# Substitutions in a nanobody directed at an AraC/XylS-type helix-turn-helix domain

A helical surface that mixes aromatic and aliphatic side chains with amides and charges poses a double problem: a binder must cover the nonpolar groups while leaving the polar ones with partners or access to water. The target here, an HTH AraC/XylS-type domain-containing protein from Prevotellaceae, presents such a surface to a nanobody (VHH). All structures and binding effects described below come from computation, not from experiment.

Target sequence: MQRNPQYRPDEVKSYRVRELFNRFMMLMERDFKLSRDVNYYASLMNISPKYLTNIVRQVTGHTPKVIIDQYVILQVKMQLRRTSQSIKELAWEYHFADASFFCRYFKKHTGQTPQEVRQ

Starting nanobody: QVQLQESGGGLVQAGGSLRLSCAASGSIFGILAMGWYRQAPGKQRELVAAIRPSGRTEYANSVKGRFTISRDNAANTVYLQMNSLKPEDTAVYYCNVEAWNLAADVTHYWGQGTQVTVSS

Structure prediction before any mutation:
Amino acid sequence: MQRNPQYRPDEVKSYRVRELFNRFMMLMERDFKLSRDVNYYASLMNISPKYLTNIVRQVTGHTPKVIIDQYVILQVKMQLRRTSQSIKELAWEYHFADASFFCRYFKKHTGQTPQEVRQ
Amino acid sequence: QVQLQESGGGLVQAGGSLRLSCAASGSIFGILAMGWYRQAPGKQRELVAAIRPSGRTEYANSVKGRFTISRDNAANTVYLQMNSLKPEDTAVYYCNVEAWNLAADVTHYWGQGTQVTVSS
Repeated sequence: MQRNPQYRPDEVKSYRVRELFNRFMMLMERDFKLSRDVNYYASLMNISPKYLTNIVRQVTGHTPKVIIDQYVILQVKMQLRRTSQSIKELAWEYHFADASFFCRYFKKHTGQTPQEVRQ
Repeated sequence: QVQLQESGGGLVQAGGSLRLSCAASGSIFGILAMGWYRQAPGKQRELVAAIRPSGRTEYANSVKGRFTISRDNAANTVYLQMNSLKPEDTAVYYCNVEAWNLAADVTHYWGQGTQVTVSS
């Protein structure tokens, strides 16, 4: 069995893992303002959230939730710096329940308020 | 560590065409944009074209209608089709990848550059 060079299950698995990871990233980059829920993305991909988590961990070493949250934070930081949108407008755009929820989420992930990042 | 491999530069007569390519290797997951910048002797480096994962493109005004950027998402490869080349397009062309990281920050990666020379 060790001398069967024609079969490379790890190579085939690696291509499938990369394909699914790329699909997750495309969907997340499309829908990050609409949903931060891992189940949402797994459902769009017709795979279980557990399988999605395994895929993302294999490629990045992190969970899908970490990837989504950090992308959202990156995008919010860019909008804070590049636009004059109010905090309330940003919370609405990202589908947070309200500005308080948005500010707590942002501070949890950055250590700063949105106003502090806006400089 | 991300590595960028550029190809396709060279010498061409005015009115001619070239196709540049740039392949990004290494562990990169957070691509925000890929594209091309150029720098002619005595001038500042300037954006030529960029493409986002969504397919949205941006072009310098001086190349609109003549250059077309495209991307193979599966291969992390970007292409620049340069048609109707003019002597003023002569420059070193640099591949650029803009990527984000898990510190929610942006990094730019640069290729070594490829010379494009357009003769009259």

Numbering is sequential along each chain and follows no antibody scheme. Initially, binder F29 in CDR1 lies against target F21, T60 and I67. In CDR3, W100 spans target M25, I67, Q70, Y71 and L74, while L102 meets target H62, I67 and Q70, and A104 meets target I73, L74 and K77. Each step applies substitutions to the incumbent, the best design so far, and is judged against it.

## Step 1: F29L/W100L/N101S

F29L/W100L/N101S is predicted to improve binding and becomes the incumbent. Binder L29 keeps target I67 and exchanges F21 and T60 for H62. L100 retains target Q70, Y71 and L74 but releases M25 and I67, while S101 only grazes Q70. Binder S54 and A103 gain backbone hydrogen bonds to target E29 and K77, respectively. Smaller side chains may let the loops settle closer, although no single substitution can be credited.

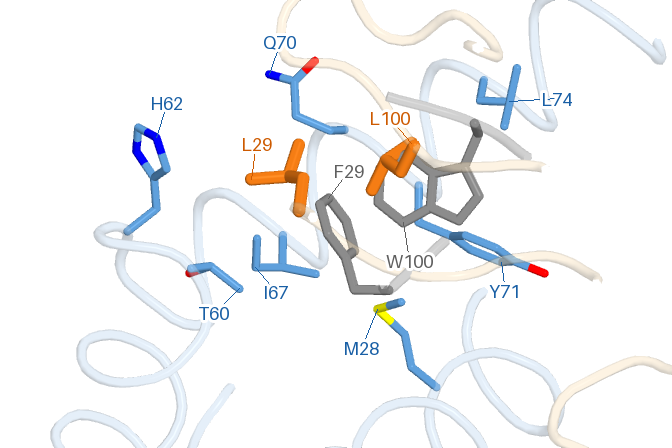
W100L and F29L near target H62, I67, Q70, Y71 and L74, with old side chains in gray, new ones in orange and target residues in blue. In every panel, a dashed line is a polar contact in that particular model; the description keeps to bonds found in a majority of the models.

## Step 2: L102P

With L102P, predicted affinity is much lower, and the incumbent stays. This CDR3 position loses its contact with target H62, binder L100 leaves target L74, and the A103 backbone no longer bonds to target K77. Proline restricts the backbone and lacks an amide hydrogen, so the spread of these losses suggests a distorted loop.

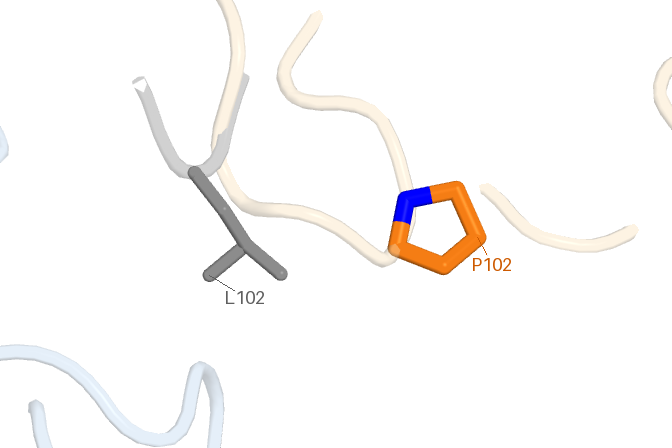
L102P, with the old binder superposed on the new pose and no target residue near enough to draw.

## Step 3: R52Y/S54R/A104H

R52Y/S54R/A104H is predicted to be very harmful and is dropped. In the incumbent's CDR2, R52 forms a salt bridge and S54 a backbone hydrogen bond with target E29, while A104 in CDR3 fits against target Q70 and I73. The variant cannot be placed reliably, so its contacts are unknown. Removing a charge partner and crowding the alanine site are both plausible causes.

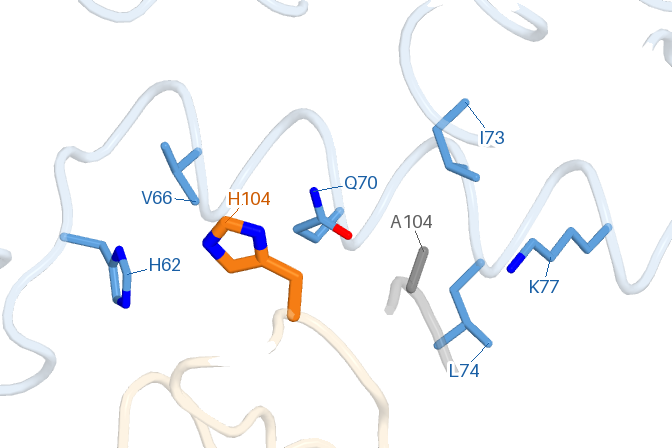
A104H near target Q70, I73 and K77, with the variant superposed on the earlier design's pose.

## Step 4: P53R/L102N

The pair P53R/L102N is predicted to be harmless, but offers no gain and is not kept. Binder R53 preserves proline's contacts with target M25 and M26, adding a hydrogen bond to N22 and a salt bridge to E29. However, binder R52 and S54 lose their bonds to that glutamate, and N102 only brushes target H62 and Q70. The new arginine appears to replace existing interactions more than add to them.

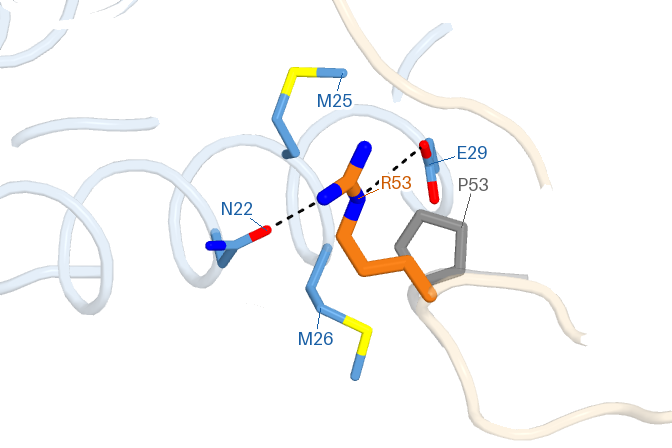
P53R with target N22, M25, M26 and E29.

## Step 5: S101G

S101G leaves predicted affinity essentially unchanged, and serine is retained. Both residues make only marginal contact with target Q70, which suggests that this CDR3 side chain contributes little. A salt bridge from binder D105 to target K77 disappears without evident cost.

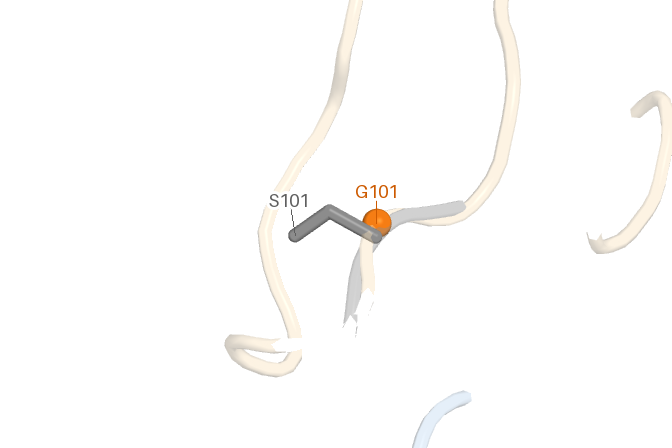
S101G, with no target residue within drawing distance.

## Step 6: L100G/S101R/L102P

Under L100G/S101R/L102P, the modelled interface deteriorates sharply, and the incumbent stands. No dependable binding geometry emerges. Glycine removes the CDR3 side chain that covered target Q70, Y71 and L74, and the proline has already been unfavorable alone. Either could explain the result, leaving the arginine's effect unknown.

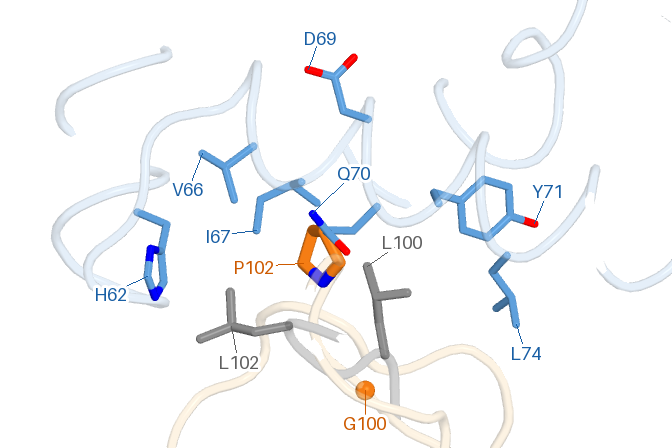
L102P and L100G near target H62, Q70, Y71 and L74, with the variant overlaid on the earlier design's pose.

## Step 7: I28H

I28H is predicted to be helpful and is carried forward. The CDR1 isoleucine skims target V59 and T60; histidine does likewise and also reaches F21. A flat, polar ring may suit this partly exposed position beside an aromatic residue, but the contacts are light and explain the gain only weakly.

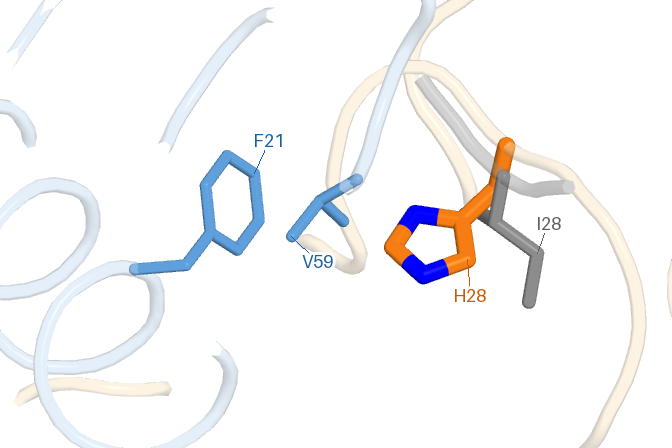
I28H beside target F21 and V59.

## Step 8: L29Y/S101N

The modelled interface improves with L29Y/S101N, which becomes the incumbent. Binder Y29 lies against target T60 and H62, whereas leucine met H62 and I67. Position 101 returns to asparagine and loses a backbone hydrogen bond that serine makes to target Q70 in the preceding model. Elsewhere, binder R56 gains a salt bridge to target E29, and framework A74 meets target E19. A ring may fit well beside the target histidine, but the two substitutions are not separated.

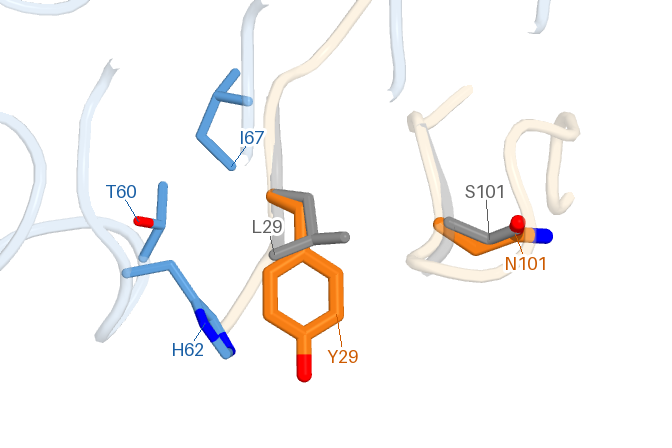
L29Y and S101N, shown with target T60, H62 and I67.

## Step 9: P53F

P53F is predicted to impair binding severely and is discarded. The phenylalanine keeps target M25 and M26 and adds N22, but framework N76 loses its hydrogen bond to that same asparagine. Since arginine is tolerated here in step 4, neither size nor loss of proline seems a sufficient explanation. A rigid, nonpolar ring may obstruct the target amide without offering it a replacement partner.

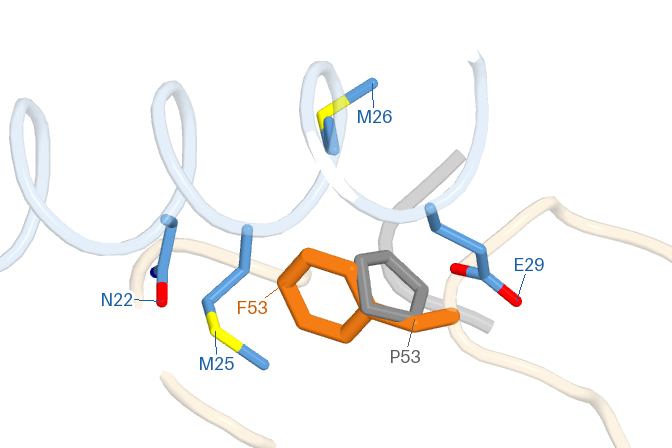
P53F among target N22, M25, M26 and E29.

## Step 10: H28S/G30P/L32I

Predicted affinity is lower for H28S/G30P/L32I, so the incumbent remains. In CDR1, P30 engages target F21, M25, T60 and I67 far more than glycine does, and I32 preserves the contact with target Y71. Yet S28 gives up target F21, binder Y29 leaves target T60, and binder R52 loses its salt bridge to target E29. The added nonpolar contact apparently fails to offset these losses.

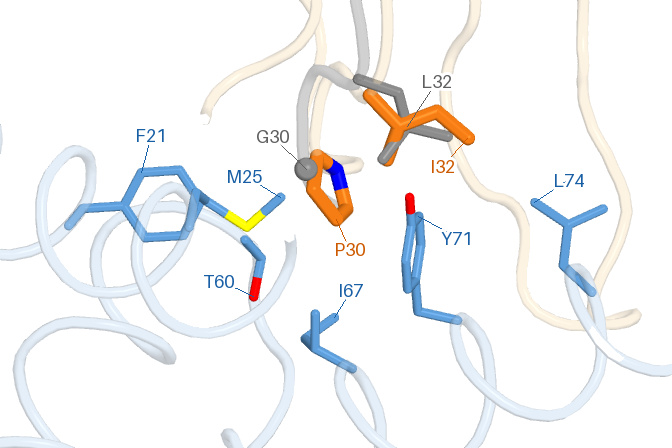
G30P and L32I with target F21, M25, T60, I67 and Y71.

## Step 11: Y29W/G30A/R56F

Y29W/G30A/R56F is predicted to be strongly harmful and is not adopted. Binder W29 forms a main-chain hydrogen bond with target V59 but loses tyrosine's packing against T60 and H62. A30 reaches target M25, while F56 has no lasting contact in place of arginine's salt bridge to target E29. Both a shifted CDR1 and the missing charge could contribute.

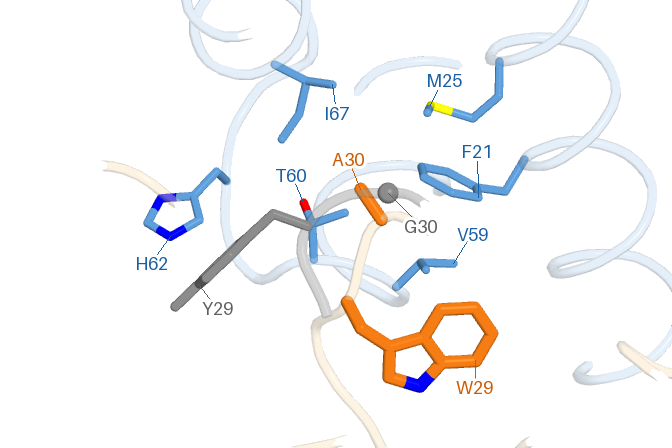
Y29W and G30A near target M25, V59, T60 and H62.

## Step 12: S54R/N101D

S54R/N101D gives a much lower predicted affinity and is set aside. Binder S54 hydrogen-bonds to target E29 through both backbone and side chain, whereas N101 hardly reaches target Q70. The variant's position on the target is too uncertain to interpret. Arginine may be too long for the serine site despite its complementary charge, though the aspartate could also be responsible.

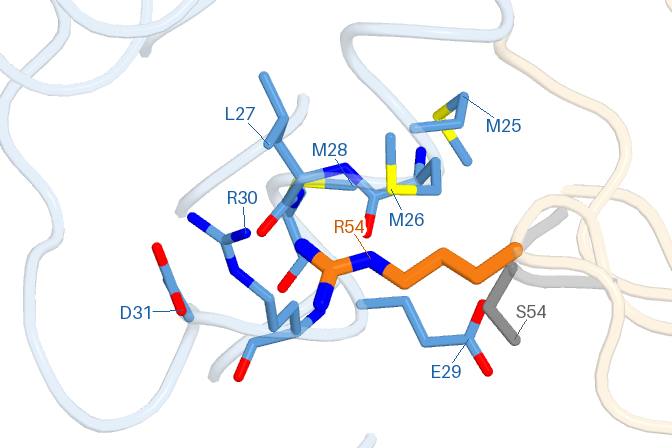
S54R near target M26, E29 and R30, with the variant placed on the earlier design's pose.

## Step 13: Y29F

For Y29F, predicted affinity is about the same, and tyrosine stays. Phenylalanine makes the same contacts with target T60 and H62. This suggests that the ring supplies the interaction and the hydroxyl is dispensable.

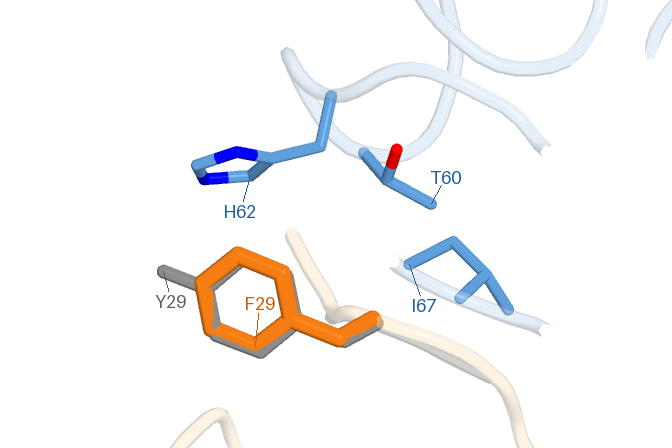
Y29F beside target T60, H62 and I67.

## Step 14: L100F/L102M/A104V

With L100F/L102M/A104V, the modelled interface deteriorates markedly, and the incumbent is kept. Binder F100 contacts target I67 instead of Q70, Y71 and L74, and M102 makes a backbone hydrogen bond to target H62. V104 moves toward target H62 and V66, losing alanine's backbone bonds to Q70 and K77. The substitutions all preserve nonpolar character, but together they appear to displace CDR3.

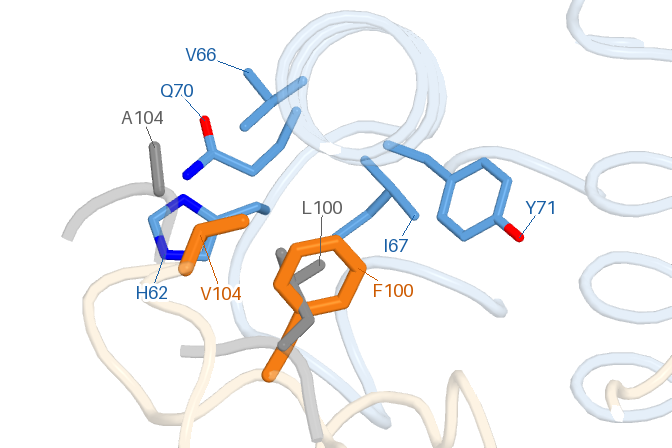
A104V and L100F near target H62, V66, I67 and Q70, with the old binder superposed on the new pose.

## Step 15: A104R

A104R is predicted to impair binding greatly and is rejected. Arginine keeps alanine's contacts with target Q70, I73 and K77 and adds a hydrogen bond to the backbone of target H109, but brings a positive charge close to K77. Binder L100 also leaves target Y71, and R52 loses its salt bridge to target E29. Repulsion may compound a more general shortage of room at this position.

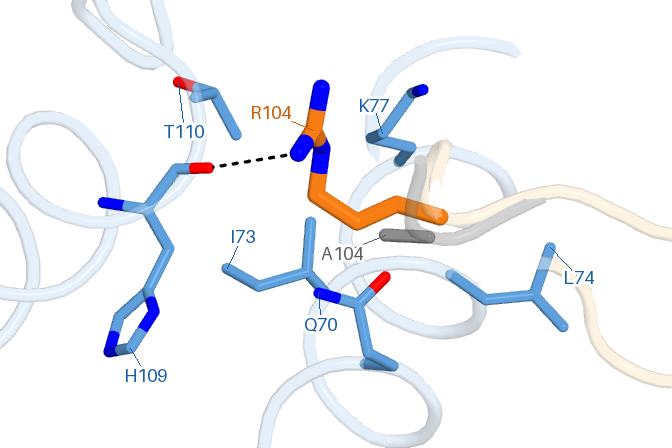
A104R with target Q70, I73, K77 and H109.

## Step 16: I31T/A104L

I31T/A104L is predicted to be very harmful, leaving the incumbent in place. The variant has no trustworthy bound arrangement. Binder I31 in CDR1 only grazes target M25, whereas A104 sits closely against target Q70 and I73. Crowding by leucine is therefore the likelier cause, although it is not isolated.

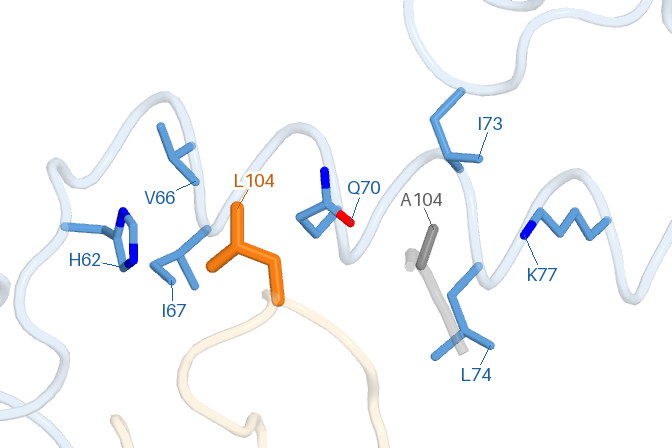
A104L near target Q70, I73 and K77, with the variant overlaid on the earlier design's pose.

## Step 17: G30P/S54G/L100I

Predicted affinity is far lower with G30P/S54G/L100I, and none of the three is kept. Binder P30 meets target I67, but its neighbors H28 and Y29 lose target F21 and T60, respectively. G54 forfeits serine's hydrogen bonds to target E29, and I100 retains target Q70 and L74 without Y71. All three loops lose contacts, so the cost cannot be assigned to one substitution.

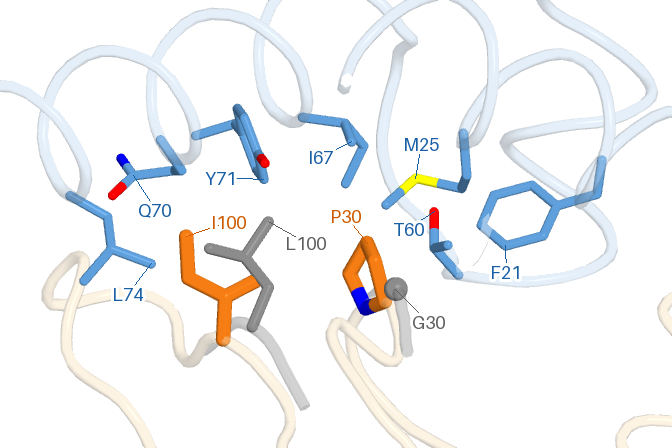
L100I and G30P with target F21, I67, Q70, Y71 and L74.

## Step 18: L100T

L100T is predicted to impair binding drastically, and leucine stays. The variant yields no reliable placement. Threonine is shorter, polar and branched near the backbone, and probably cannot cover target Q70, Y71 and L74 as leucine does.

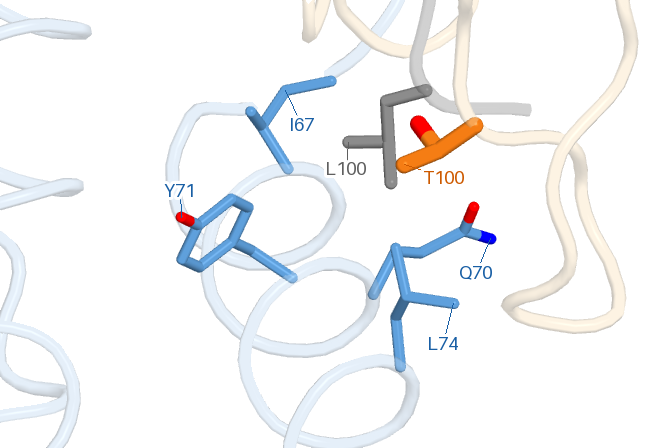
L100T with target I67, Q70, Y71 and L74.

## Resulting design and preferences of the site

The best design is the incumbent from step 8, which differs from the start by I28H/F29Y/W100L. Its predicted affinity is much higher than that of the starting nanobody, and its interface is modelled with confidence.

Final nanobody: QVQLQESGGGLVQAGGSLRLSCAASGSHYGILAMGWYRQAPGKQRELVAAIRPSGRTEYANSVKGRFTISRDNAANTVYLQMNSLKPEDTAVYYCNVEALNLAADVTHYWGQGTQVTVSS

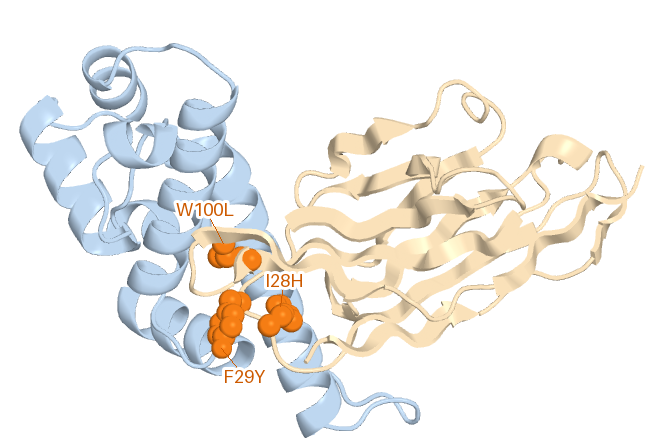
The final complex, with the target in pale blue, the binder in pale orange and side chains that differ from the start as orange spheres.

In CDR3, the predictions favor leucine at binder position 100, against target Q70, Y71 and L74. They favor alanine at 104, where the backbone bonds to target Q70 and K77; every variant with a larger residue there fares much worse, although only arginine is tested alone. Positions 101 and 102 tolerate some change, but proline at 102 is disfavored.

In CDR1, the models favor histidine at 28 beside target F21 and either tyrosine or phenylalanine at 29 against target T60 and H62. Both variants with proline at 30 fare worse, though each carries other substitutions.

In CDR2, the favored arrangement surrounds target E29 with binder R52, S54 and R56, while P53 covers target M25 and M26. Phenylalanine at 53 is best avoided, possibly because it disrupts the framework's hydrogen bonding to target N22. Overall, the predictions favor closely fitting side chains that preserve the polar bonds to target N22, E29, Q70 and K77, with no added positive charge beside K77.